# Mutating a minibinder against CesT

The target was the Tir chaperone family protein CesT from Pseudomonas.

Target sequence: MMDSQAVDTQAFLDAFMTLMQECAMPLFEEARTYAQGAGLEVRLELHGAEKASPGLCLLVNYPDGQLEHGFNSCCITAEPSLQKVLHEDFYSDSNQRRVQRGKLASINQMVLHTRLATFFQTAFGLQPDYIAKQHPTGFW

Starting binder sequence: SDEDDFDELARLLEQLSREVQRLRRAQARGDRRGARRARERIRRILRQFPPFVPQELKEREERKIEQ

Predicted structure:
């Protein structure tokens, strides 16, 4: 019989990956499209459940020719052993990293749009209007 | 704890969404008193946001609700 802790960890990972594919990926793909349209260099990376840090990362930088800037990142990853979600932002110019933990429920459209709006404002001084269009309230 | 901060953010975002909806409905009805009350509640909600949310985003929302 499988250990109760191992079953709980696998159930967490399954739910986390479902949220990455069904909730976070569409929002991060919108963000990639926005950033590309703004002339930024963008990568979107999905790391599977078999990886050490499963999750989704959006990496954005100024275009080539501005070599003084590194990539900024907005990431959602799992800590499966603790059954926690990590919300991690990194800003290259200031060398600032922010990490906050949450439950699976922290992966939702309103929280992720707030993180993305924060990310683009903090890293680039940009305010994506596409986020406002998708909320009944029109916030951000 | 860190987890509590994100649960609080989620709660604040839900409250903000509801109050902005109230504001827009009051504006559509010409209910000036209702609109004024909704704007005041929105400002109070924005002040409670965690510090990592940039002031620029909060100020943008405050400008929008004055319209």

All structures and binding outcomes here were computed from models of the complex, not measured.

## E3K/L13N/F52E

Modelling suggested that E3K/L13N/F52E greatly loosened binding relative to the starting design, the first baseline. The binder's E3 had formed a salt bridge with target K84, L13 had packed against target M110, V111 and F139, and F52 against target R98 and Q100. The variant could not be placed reliably. Charge reversal and lost hydrophobic surface were both plausible causes.

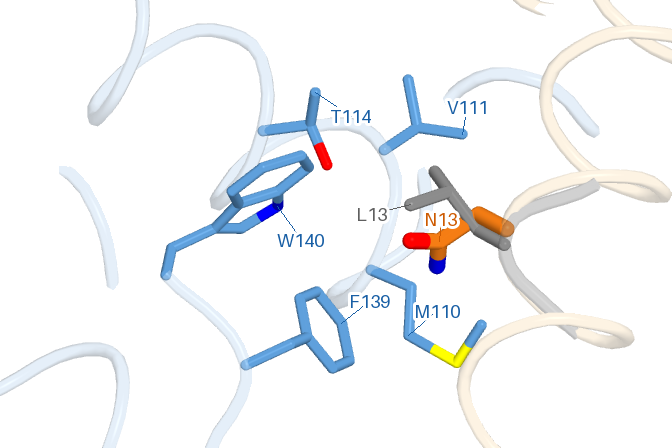
L13N overlaid on the baseline pose, with the old side chain gray, the new one orange, and target M110, V111, T114, F139 and W140 blue. Only one of the repeated predictions is pictured each time, with dashes for its possible hydrogen bonds; only those that persist from model to model count as bonds in the text.

## D2W/F6S/L13M

With D2W/F6S/L13M present, the binder's hold was predicted to loosen. In helix 1, F6 had rested against target H87, Q100, V111 and R115, whereas the small serine only grazed target A105, S106 and N108. Binder W2 left target R101 for H87, Q100 and S106, and binder M13 kept only target M110. The tryptophan apparently could not make up for the lost packing.

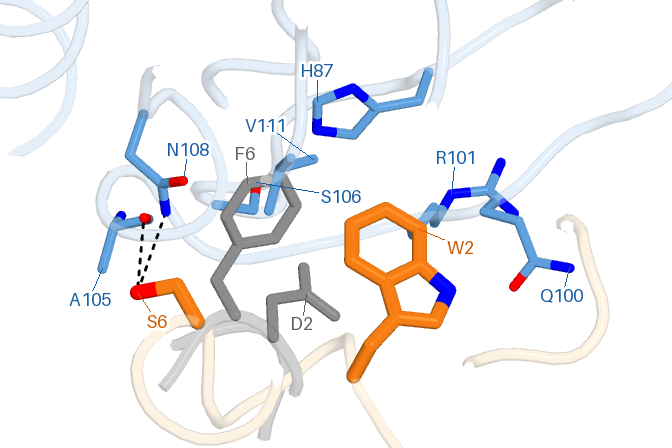
F6S and D2W, with the old binder overlaid on the new pose, near target H87, Q100, R101 and S106.

## F6E/P54L/R60M

The computed effect of F6E/P54L/R60M was strongly unfavorable, and no dependable pose emerged. Binder P54 had lain against target T118 and Q121, while R60 had made a salt bridge with target D129 and a hydrogen bond to the backbone of target W140. Methionine can make neither arginine interaction, and glutamate put a charge where the F6 ring had packed, so several explanations were possible.

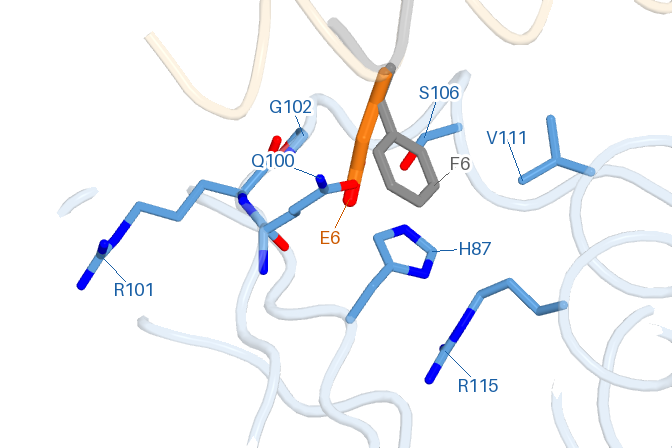
F6E overlaid on the baseline pose, near target H87, Q100, V111 and R115.

## E14Y/F49L/P54V

For a binder carrying E14Y/F49L/P54V, affinity was expected to fall sharply. Binder E14 had only brushed target M110, but the loop residues F49 and P54 had packed against target W140 and target T118 and Q121, respectively. Without a trustworthy pose, the loss could not be traced to any one mutation.

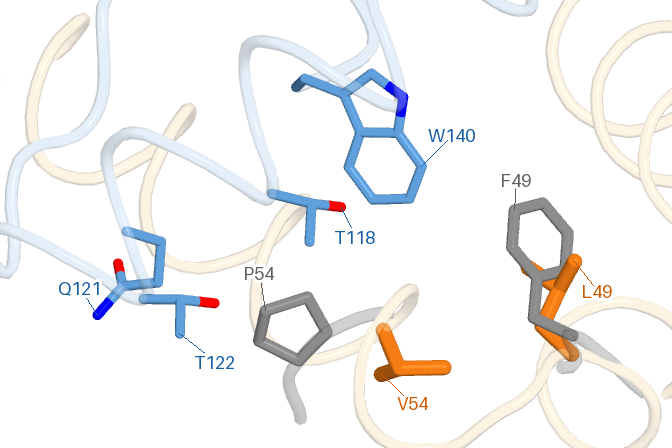
P54V and F49L overlaid on the baseline pose, near target T118, Q121, T122 and W140.

## L57F

Once L57F was introduced, the modelled interaction weakened. This helix 3 leucine had fitted against target A117, Q121 and W140. Phenylalanine kept A117 but traded the others for T118 and F139, and binder F49 and V53 also lost target W140. The larger ring probably disturbed the packing around that tryptophan.

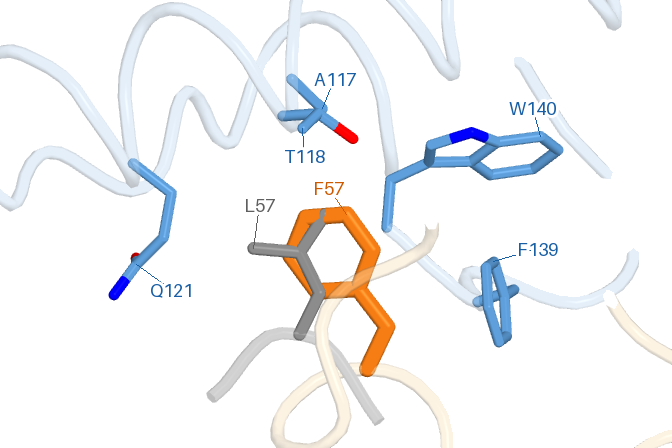
L57F among target A117, T118, Q121, F139 and W140.

## V20F/E61V

The modelled complex indicated that V20F/E61V tightened binding, and this variant became the baseline. Binder position 20 moved from target T137 to F139, while V61 kept the glutamate's contact with target F139 and added W140. Nonpolar side chains plausibly suited these two aromatic rings, enough to outweigh losses that included binder E3's backbone hydrogen bond to target R101. Neither mutation was tested alone.

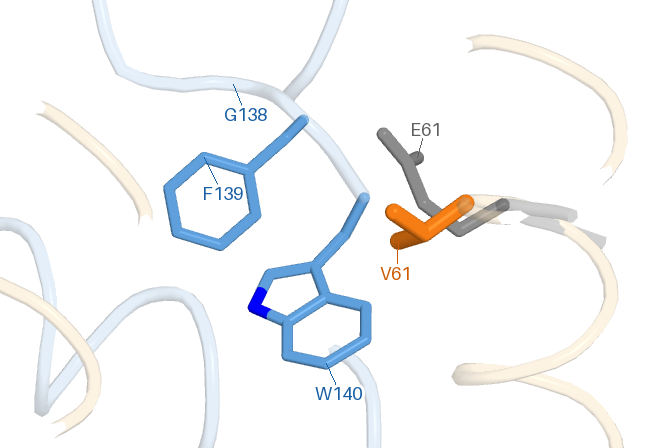
E61V beside target G138, F139 and W140.

## D7S

With D7S in place, the predicted hold loosened greatly. Binder D7 had only skimmed target G102 and K103, and serine made no lasting contact. Farther away, binder F20 and K64 lost their contacts with target F139. Aspartate may have offered a useful attraction to the lysine, but its light contacts did not explain so large a drop.

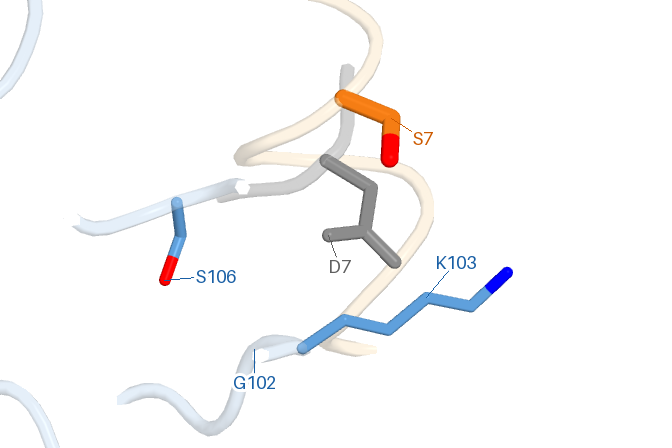
D7S near target G102, K103 and S106.

## D5Q/S17W/P54Y

D5Q/S17W/P54Y was computed to be highly unfavorable for binding, and its pose was uncertain. Binder D5 had lightly touched target Q100 and R101, S17 had sat against target F139, and P54 against target T118 and Q121. Large aromatics at the latter two compact sites may have crowded the interface.

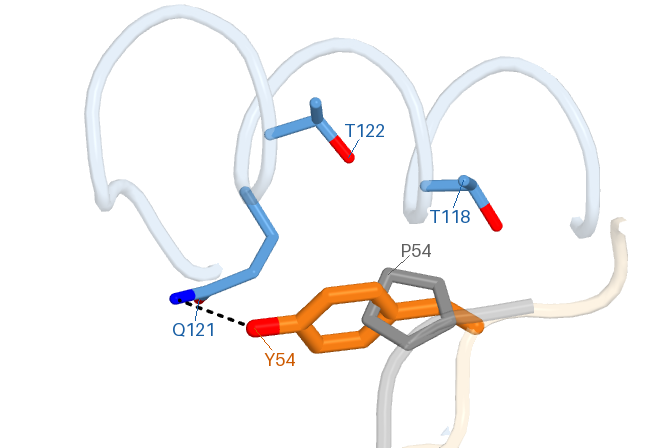
P54Y near target T118, Q121 and T122.

## L13F/E14N/F52R

Predicted affinity fell steeply when the binder carried L13F/E14N/F52R, and no reliable complex was found. Phenylalanine may have been too bulky for leucine's place among target M110, V111 and F139, and binder R52 risked repulsion from target R98, where F52 had packed. E14N altered only a glancing contact, though the three effects could not be separated.

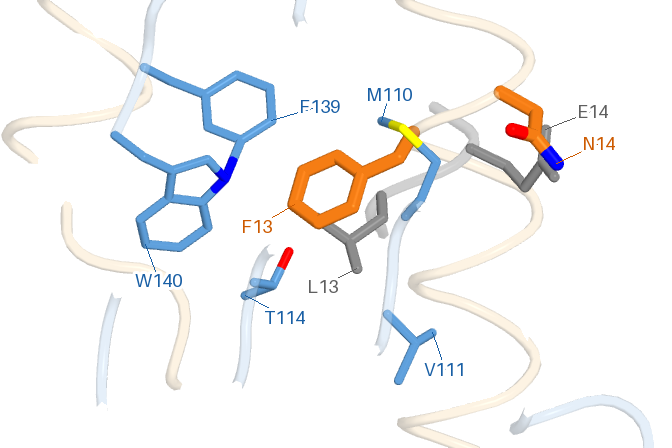
L13F and E14N near target M110, V111, T114, F139 and W140.

## S17Y

After S17Y was introduced, the computed interaction persisted about unaltered, so the baseline kept its serine. Tyrosine retained target F139 and also reached M110. The site evidently had room for a ring, but the extra contact brought no clear benefit.

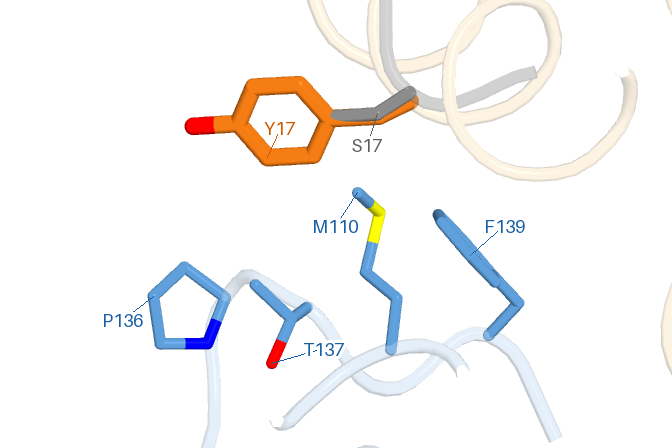
S17Y beside target M110, P136, T137 and F139.

## F52Y/V53H/R60I

The model pointed to much looser binding for F52Y/V53H/R60I and gave no convincing pose. In the baseline, binder F52 had packed against target R98, V53 had grazed target T114, T118 and W140, and R60 had leaned on target Q127. Losing the long, positive arginine may have mattered, although it was again replaced alongside other residues.

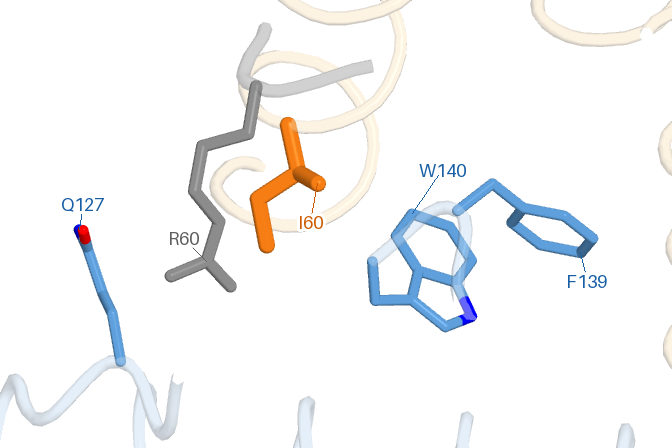
R60I overlaid on the baseline pose, near target Q127, F139 and W140.

## F6M

With F6M present, the binder's hold was predicted to tighten, and the mutation joined the baseline. Methionine kept target H87, Q100 and R115, gave up V111, and gained packing and a backbone-to-backbone hydrogen bond with R101. Binder D7 also settled against target G102. The flexible, still hydrophobic side chain probably let the binder's main chain sit better against this target strand.

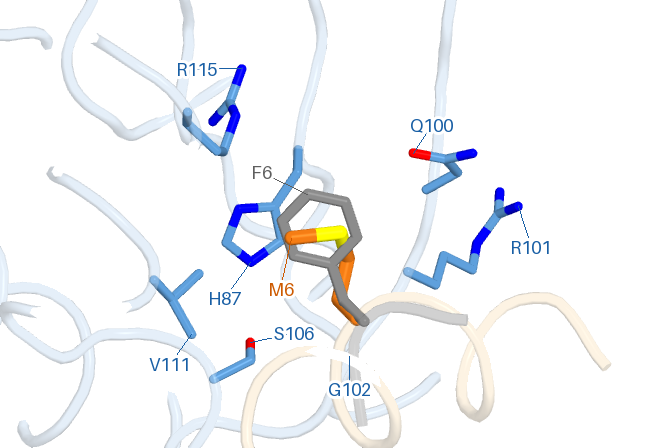
F6M among target H87, Q100, R101, V111 and R115.

## E14M

E14M was about neutral for predicted binding and was not kept. Both side chains only brushed target M110, suggesting that the added hydrophobic surface found little to cover at this edge.

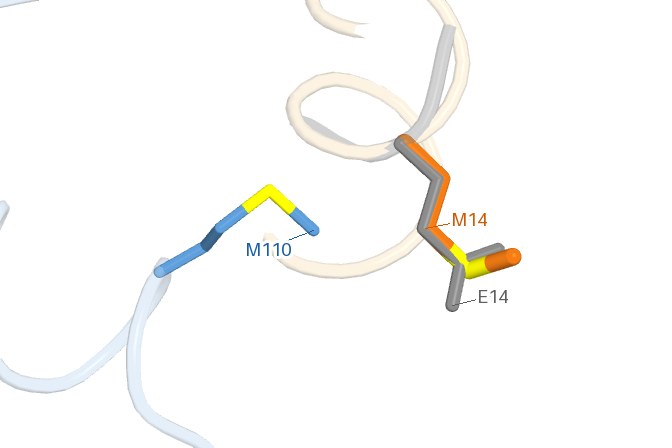
E14M beside target M110.

## P54M

A binder carrying P54M was expected to lose much of its affinity. Methionine still met target T118 and Q121, and although binder L57 lost target Q121, the contacts hardly explained the size of the effect. Proline restricts the backbone and may have shaped the loop leading into helix 3. That reading also fitted the poor results of variants with leucine, valine or tyrosine here.

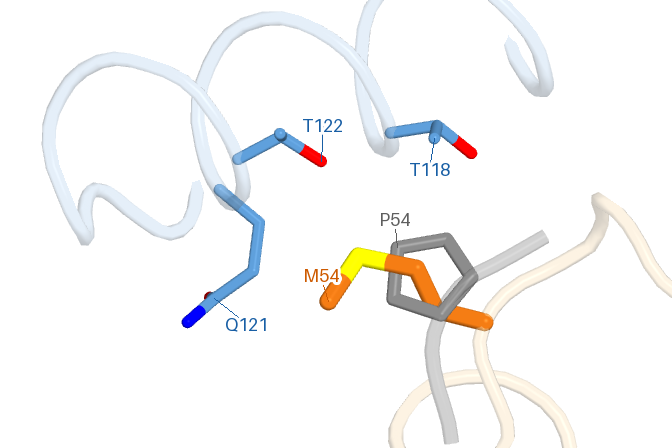
P54M near target T118, Q121 and T122.

## L13I/L57T

Once L13I/L57T was introduced, the modelled interaction weakened greatly. Binder I13 kept target M110 and V111 but exchanged F139 for T114. The shorter, polar T57 lost target A117, Q121 and W140 and met F139 instead. Both replacements branch close to the backbone and probably could not reproduce leucine's fit, though their shares of the loss were unknown.

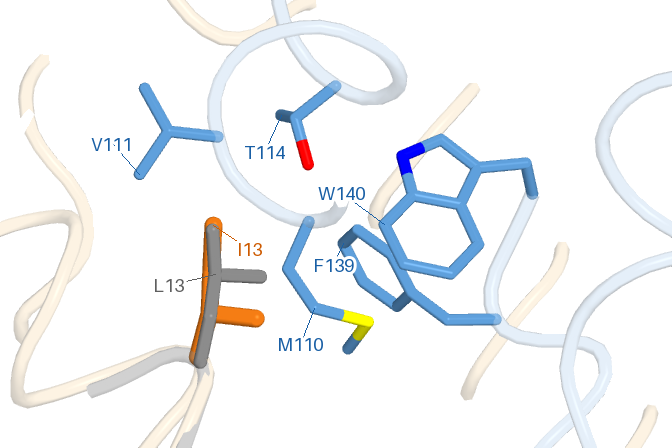
L13I among target M110, V111, T114, F139 and W140.

## E3T/M6H/F52V

Modelling suggested that E3T/M6H/F52V loosened binding. Binder H6 preserved the backbone hydrogen bond to target R101 but no longer packed against it, and T3 only grazed that residue, where E3 had lacked any stable contact. The smaller V52 kept target Q100 and lost R98. Thinner packing along this strand was a likely cause.

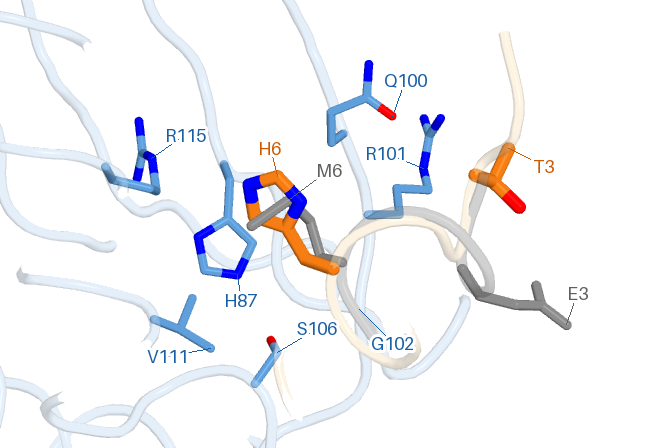
M6H and E3T near target H87, Q100, R101 and R115.

## S17H/R36E/F49L

With S17H/R36E/F49L in place, the predicted hold tightened, and all three mutations were kept. Binder H17 packed against target M110 and F139, which serine had only skimmed in this baseline. L49 preserved the contact with target W140, and position 36 stayed off the interface. Binder E14 gained packing with target M110, and K64 regained its hydrogen bond to the backbone of target F139. Histidine could not be credited alone, particularly as tyrosine had made similar contacts without a gain.

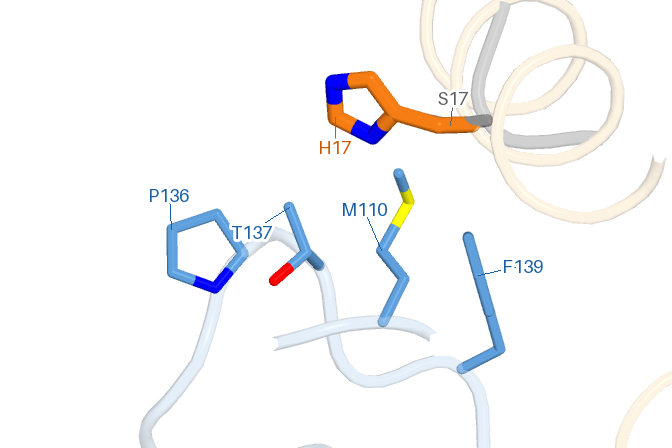
S17H beside target M110, P136, T137 and F139.

## What CesT wants from a binder

The best design carried F6M/S17H/V20F/R36E/F49L/E61V. Its interface was modelled with confidence, and its predicted binding was far better than that of the start.

Final binder sequence: SDEDDMDELARLLEQLHREFQRLRRAQARGDRRGAERARERIRRILRQLPPFVPQELKERVERKIEQ

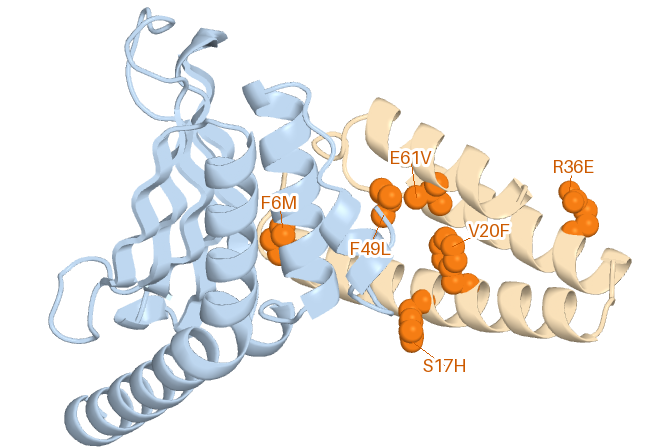
The final complex, with the target pale blue, the binder pale orange and the mutated side chains as orange spheres.

The predictions favored largely nonpolar cover for target F139 and W140, supplied by binder L13, L16, H17, F20, L46, L49, L57 and V61. Shape appeared to matter as well, since every variant that replaced leucine at 13 or 57 fared worse.

Along the target stretch from R98 to K103, they favored a flexible methionine at binder position 6 and aspartate at 7, which formed a salt bridge with target K103 in the final model. They also favored proline at 54, against target T118 and Q121. Binder F52 on target R98 and Q100, and binder R60 paired with target D129, looked worth keeping, though neither was mutated alone.

The predictions argued against replacing the binder's D7 or P54, enlarging L57 and, less certainly, putting polar or charged residues at position 6. They gave little reason to add bulk at the edge, where E14M and S17Y left computed binding about the same.